The binder covers a surface of a Bradyrhizobium DUF6894 family protein where a helical face, lined with hydrophobic side chains and glutamates, meets neighbouring strands and the N-terminus. The sequence used may be a single domain of that protein.

Target sequence: MLLCTYSISDLTEFESDLAPIILDRDEAQEFASVLAQEILAEMPELICKGMCIVVYDEDGNAIAHAPLGAWQ

The binder is an antibody Fv, starting from these chains: VH: EVKLQESGPGLVAPSQSLSITCTVSGFSLSIQAVNWVRQPPGKGLEWLGMIDLFDRKVYNSALKSRLSISKDNSKSQVFLKMNSLQTDDTARYYCAREGLYQSPLAMAYWGQGTSVTVSS VL: DIELTQSPASLAVSLGQRATISCRASKSLLYKGFNLLFWYQQKPGQPPKLLIYLASNRASGVPDRFWGSGSGTDFTLNIHPVEEEDAATYYCQHIDLNTVTFGAGTKLEIK

Numbering runs sequentially along each chain and follows no antibody scheme. All structures and binding effects here are computed, not measured. Each variant makes one swap in the incumbent, the best design so far, and a swap is carried forward only if it improves on that design.

## Heavy-chain I31L

With heavy-chain I31L included, the binder is predicted to track the incumbent closely. In CDR-H1, isoleucine lies against V34 and E38 of the target helix, whereas leucine reaches only V34. Nonpolar contact with that glutamate appears to be worth little.

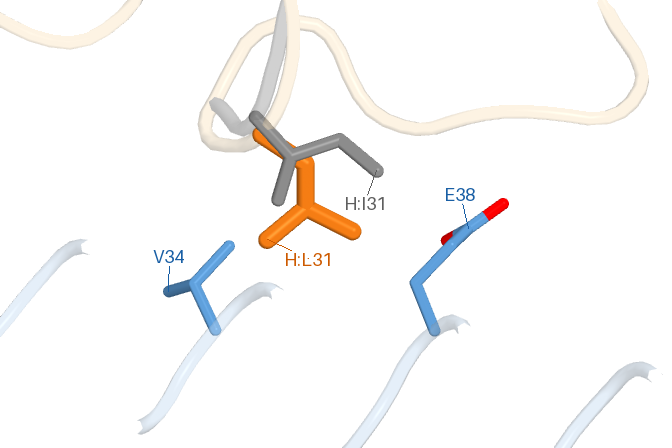
Heavy-chain I31L beside target V34 and E38, with the old side chain gray, the new one orange and target residues blue. Dashes in these pictures mark polar contacts in a single prediction; the text goes by what most predictions agree on, which may be fewer bonds.

## Light-chain D96I

Set against the incumbent, the light-chain D96I variant is expected to bind more weakly. The CDR-L3 aspartate only grazes target I22, and isoleucine makes no lasting contact with the target. So small a change in contacts does not explain the decline.

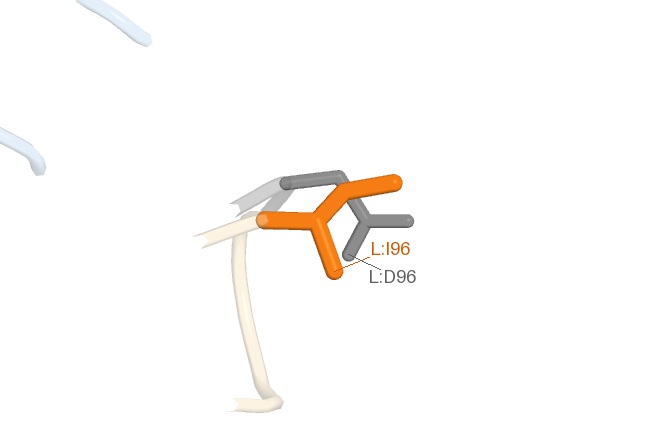
Light-chain D96I, with no target residue close enough to be drawn.

## Heavy-chain S30Y

Predicted binding by the heavy-chain S30Y variant resembles that of the incumbent. Serine and tyrosine alike just brush target V34 from CDR-H1, so the added ring seems to find little to rest against.

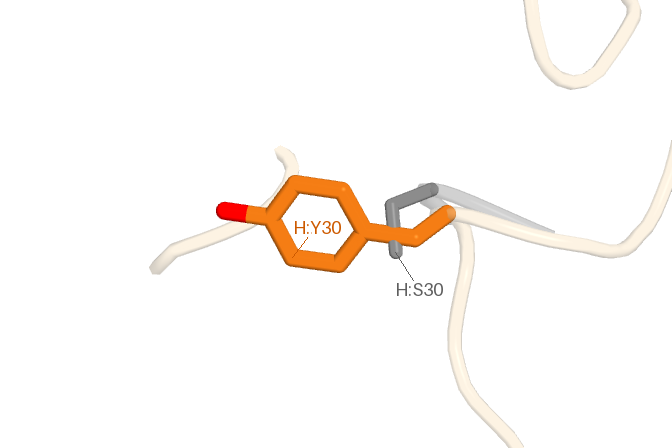
Heavy-chain S30Y, with no target residue near enough to show.

## Heavy-chain P104G

Introducing heavy-chain P104G loosens modelled binding. The CDR-H3 proline sits against A19 and P20 on a target strand, while glycine keeps only a faint touch on P20. Removing the ring probably costs both nonpolar surface and loop rigidity.

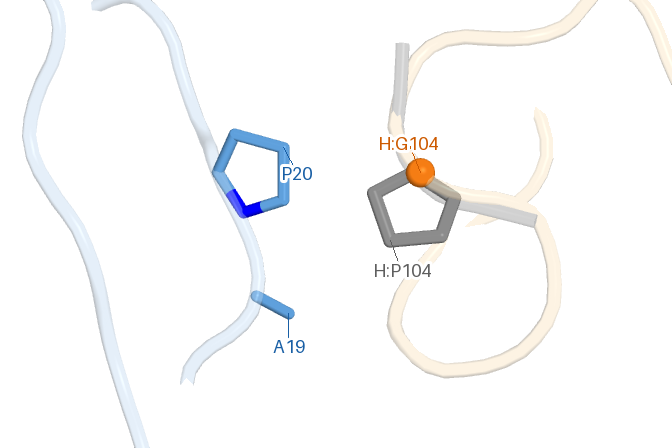
Heavy-chain P104G next to target A19 and P20.

## Light-chain K32L

Computed binding is essentially unaltered by light-chain K32L. Both side chains lean on target L3 and E58 from CDR-L1, suggesting that the lysine's charge matters little here. Heavy-chain F54 gains contact with target L23, and light-chain L97 with target L2, without evident benefit.

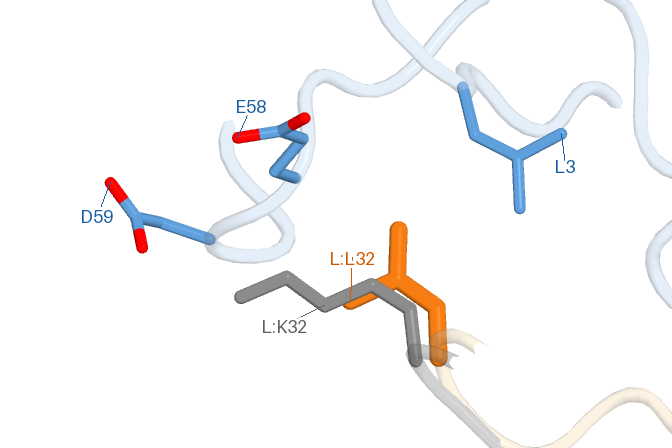
Light-chain K32L among target L3, E58 and D59.

## Heavy-chain R56F

Heavy-chain R56F brings predicted binding down relative to the incumbent. Phenylalanine keeps the arginine's contact with target M1, and heavy-chain Q102 gains a hydrogen bond to target E42. The penalty may come from removing a CDR-H2 positive charge near an acidic part of the target.

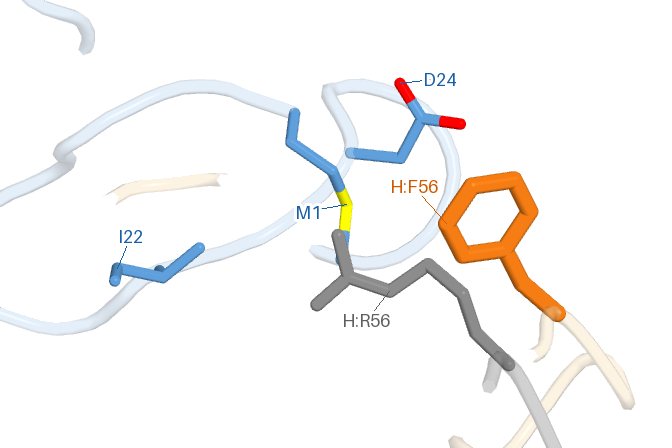
Heavy-chain R56F with target M1, I22 and D24.

## Heavy-chain V58A

A binder carrying heavy-chain V58A is expected to keep pace with the incumbent. Neither valine nor alanine engages the target consistently from this CDR-H2 position, which probably explains why trimming the side chain is tolerated.

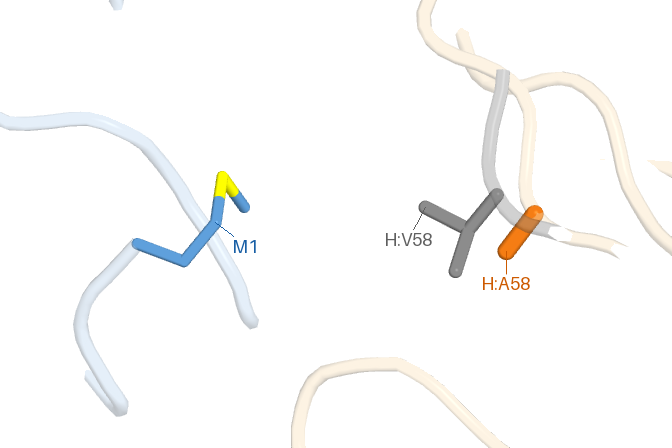
Heavy-chain V58A near target M1.

## Light-chain F34L

Compared with the incumbent, the light-chain F34L variant binds more weakly in the model. The CDR-L1 phenylalanine spans target T5 and P20, but leucine retains only P20, and heavy-chain L105 loses contact with target I21. A broad, flat ring seems to cover these strands better than a branched side chain.

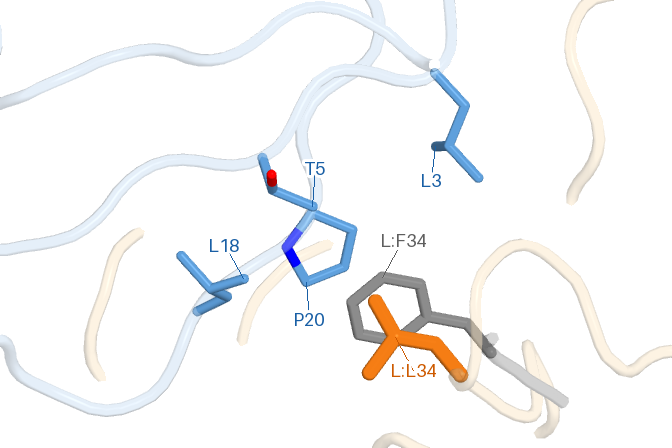
Light-chain F34L facing target L3, T5, L18 and P20.

## Heavy-chain I31H

Predicted binding by the heavy-chain I31H variant surpasses that of the incumbent. Histidine preserves the isoleucine's contacts with target V34 and E38 and adds a hydrogen bond to E38. Nearby, heavy-chain L53 meets target V34, and heavy-chain F54 reaches target L23 and F31.

Since leucine made little difference here, the gain plausibly comes from a ring that can both pack and donate a hydrogen bond to the carboxylate. This variant becomes the incumbent.

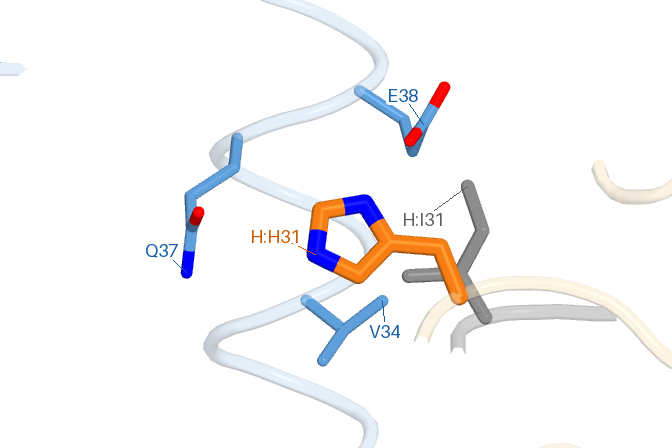
Heavy-chain I31H alongside target V34, Q37 and E38.

## Light-chain L97V

Putting in light-chain L97V gives looser predicted binding. Valine keeps this CDR-L3 position on target I22 and adds target M1. However, heavy-chain F54, L100 and Y101 lose contact with target L23, F31 and L35, respectively, so the shorter, β-branched residue may alter how the whole Fv sits.

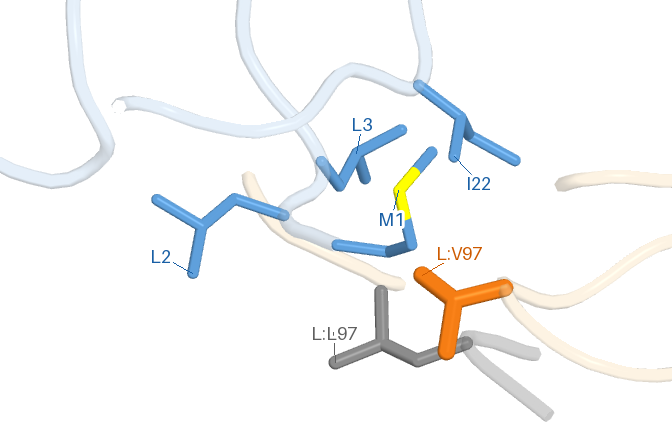
Light-chain L97V with target M1, L2, L3 and I22.

## Heavy-chain L105F

The computed result for heavy-chain L105F is much weaker binding. In the incumbent, this CDR-H3 leucine rests on target P20 and I22, and phenylalanine extends that to target L3 and I21. Yet heavy-chain P104 loses target A19, and light-chain I95 loses target I22. The ring touches more of the strands but seems to crowd its neighbours out of place.

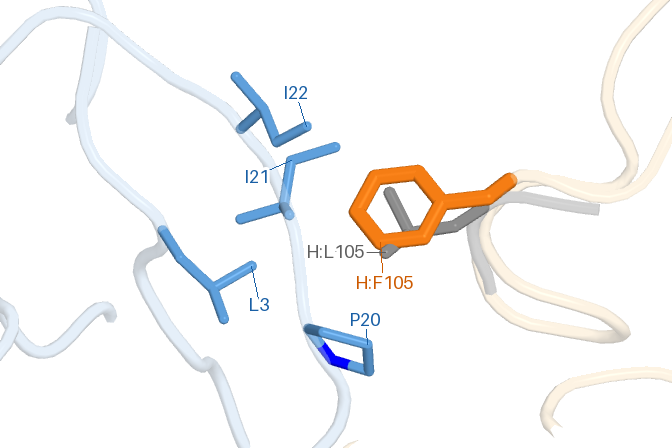
Heavy-chain L105F against target L3, P20, I21 and I22.

## Heavy-chain L105I

Heavy-chain L105I sends predicted binding far below that of the incumbent. Isoleucine holds target P20 but trades I22 for I21. Heavy-chain F54 loses target L23 and F31, and heavy-chain L100 also loses F31. With both an isomer and a larger ring faring badly, the site appears to need leucine's particular shape.

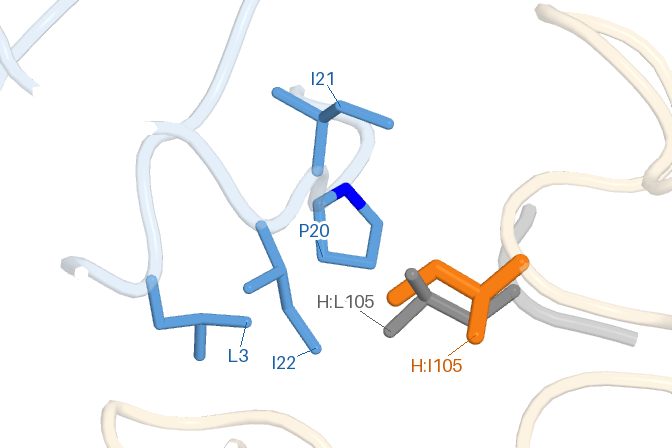
Heavy-chain L105I against target L3, P20, I21 and I22.

## Heavy-chain Q32D

With heavy-chain Q32D in place, the binder is predicted to underperform the incumbent. The CDR-H1 glutamine only skims target E38, whereas aspartate sets a negative charge close to it, and heavy-chain L100 loses its contact with that glutamate. Repulsion between the carboxylates is the likely cause.

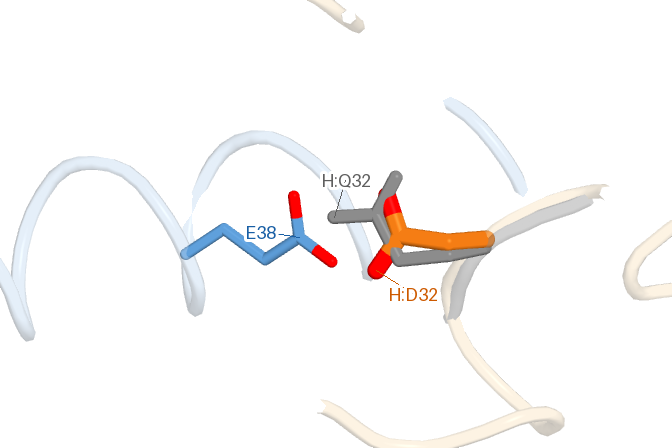
Heavy-chain Q32D near target E38.

## Light-chain L97I

Next to the incumbent, the light-chain L97I variant is expected to bind more weakly. Like valine, isoleucine keeps target I22 and picks up target M1, so its contacts do not account for the drop. Both replacements branch at the β-carbon, which may suit this loop less well than leucine's shape.

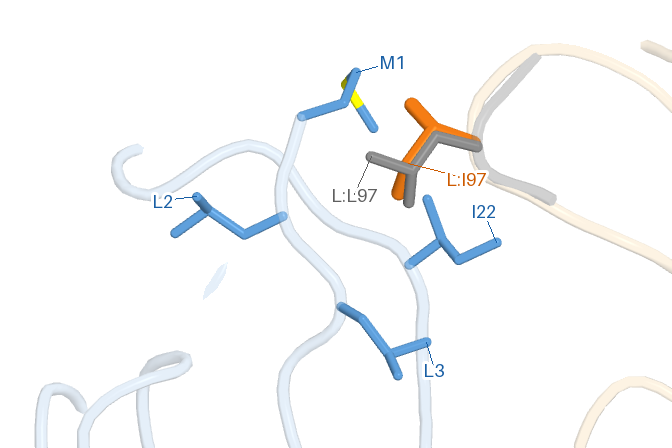
Light-chain L97I with target M1, L2, L3 and I22.

## Heavy-chain R56K

Modelled binding by the heavy-chain R56K variant exceeds that of the incumbent. Lysine retains the contact with target M1 and forms salt bridges to target D24 and E27, which arginine did not. Light-chain L97 also gains target L2.

Taken with the phenylalanine result, this suggests that the site rewards a positive charge and that lysine places it better. The swap joins heavy-chain I31H in the incumbent.

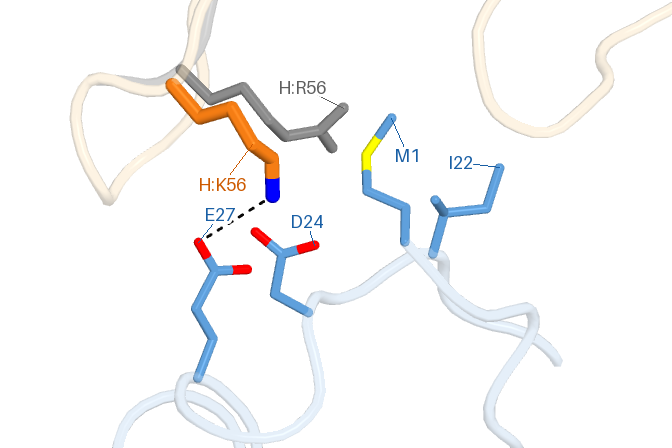
Heavy-chain R56K among target M1, I22, D24 and E27.

## Heavy-chain Q32Y

Introducing heavy-chain Q32Y tightens predicted binding. Where glutamine made only glancing contact, tyrosine lies against target E38 and hydrogen-bonds to it, although heavy-chain K56 gives up its salt bridge to target D24. A neutral donor with a broad surface seems to complement the glutamate that aspartate probably repelled. This swap is also carried forward.

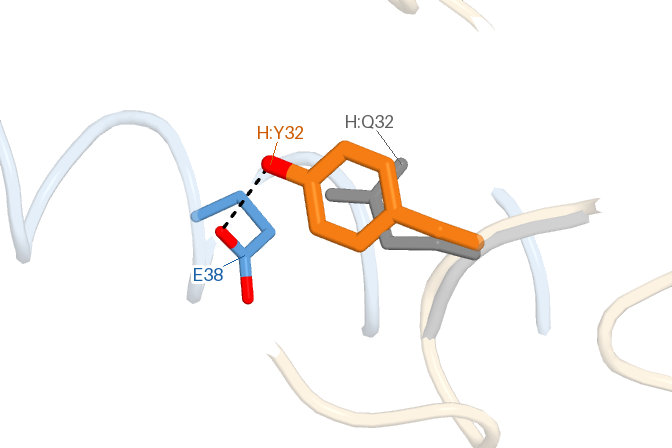
Heavy-chain Q32Y near target E38.

## Heavy-chain L100Y

Heavy-chain L100Y yields weaker computed binding. From CDR-H3, tyrosine contacts the same target residues as leucine, F31, L35 and E38, and the salt bridge from heavy-chain K56 to target D24 returns. However, heavy-chain H31 loses target Q37, and heavy-chain Y101 loses target E38. The extra bulk may disturb these neighbours along the helix.

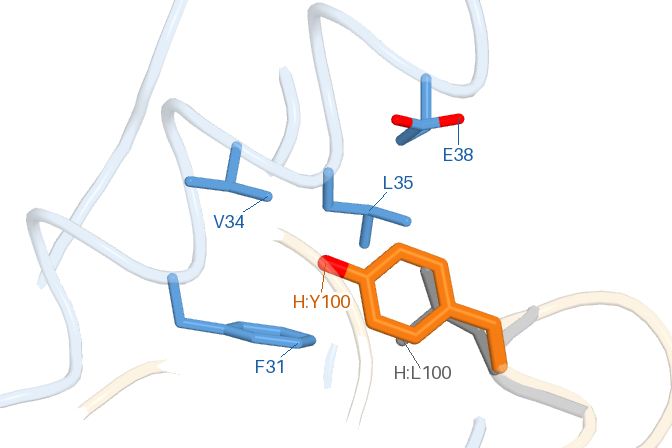
Heavy-chain L100Y facing target F31, V34, L35 and E38.

## Heavy-chain V58T

Heavy-chain V58T leaves predicted binding about level with the incumbent. Valine and the similarly sized, polar threonine both only graze target M1. As with alanine, the position appears too peripheral to matter much, and valine stays.

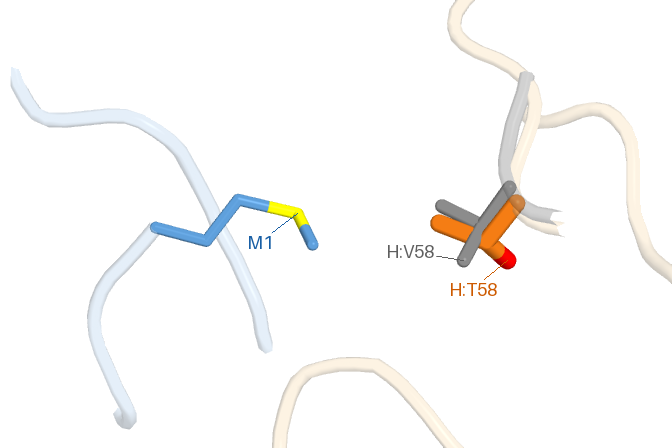
Heavy-chain V58T near target M1.

## The resulting design

The best design overall carries heavy-chain I31H, Q32Y and R56K, with the light chain unchanged. It is predicted to bind far better than the start, and its interface is modelled with confidence.

Final sequences: VH: EVKLQESGPGLVAPSQSLSITCTVSGFSLSHYAVNWVRQPPGKGLEWLGMIDLFDKKVYNSALKSRLSISKDNSKSQVFLKMNSLQTDDTARYYCAREGLYQSPLAMAYWGQGTSVTVSS VL: DIELTQSPASLAVSLGQRATISCRASKSLLYKGFNLLFWYQQKPGQPPKLLIYLASNRASGVPDRFWGSGSGTDFTLNIHPVEEEDAATYYCQHIDLNTVTFGAGTKLEIK

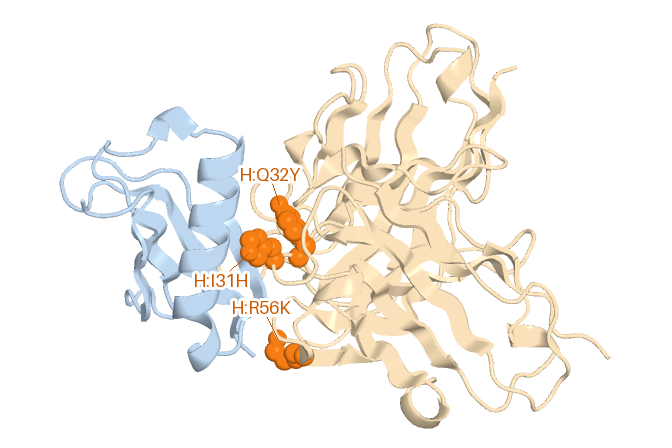
The whole final complex, with the target pale blue, the binder pale orange and side chains that differ from the start shown as orange spheres.

## What the target wants

The predictions favor polar partners for the target's acidic residues. Target E38 suits ring-shaped side chains that pack and donate hydrogen bonds, supplied by heavy-chain H31 and Y32. The patch around target D24 and E27 suits lysine at heavy-chain 56. Hydrogen bonds from heavy-chain Y101 and Q102 to target E42, and from light-chain Y31 to target E58, also appear in the final model, though these positions were not varied.

On the hydrophobic surface, the predictions favor a close match in shape. The target strands around P20 and I22 are best served by heavy-chain P104 and L105 and light-chain F34 and L97, with heavy-chain L105 the most sensitive to change. Target F31 and L35 on the helix prefer leucine to tyrosine at heavy-chain 100. Heavy-chain 30 and 58 and light-chain 32 tolerate the swaps tried but gain nothing from them.

The changes to avoid are a negative charge beside target E38, loss of the positive charge at heavy-chain 56, larger rings or β-branched residues in place of the interface leucines tested, and smaller side chains at heavy-chain 104 or light-chain 34. Light-chain D96 is also best kept over isoleucine, despite its slight contact with the target.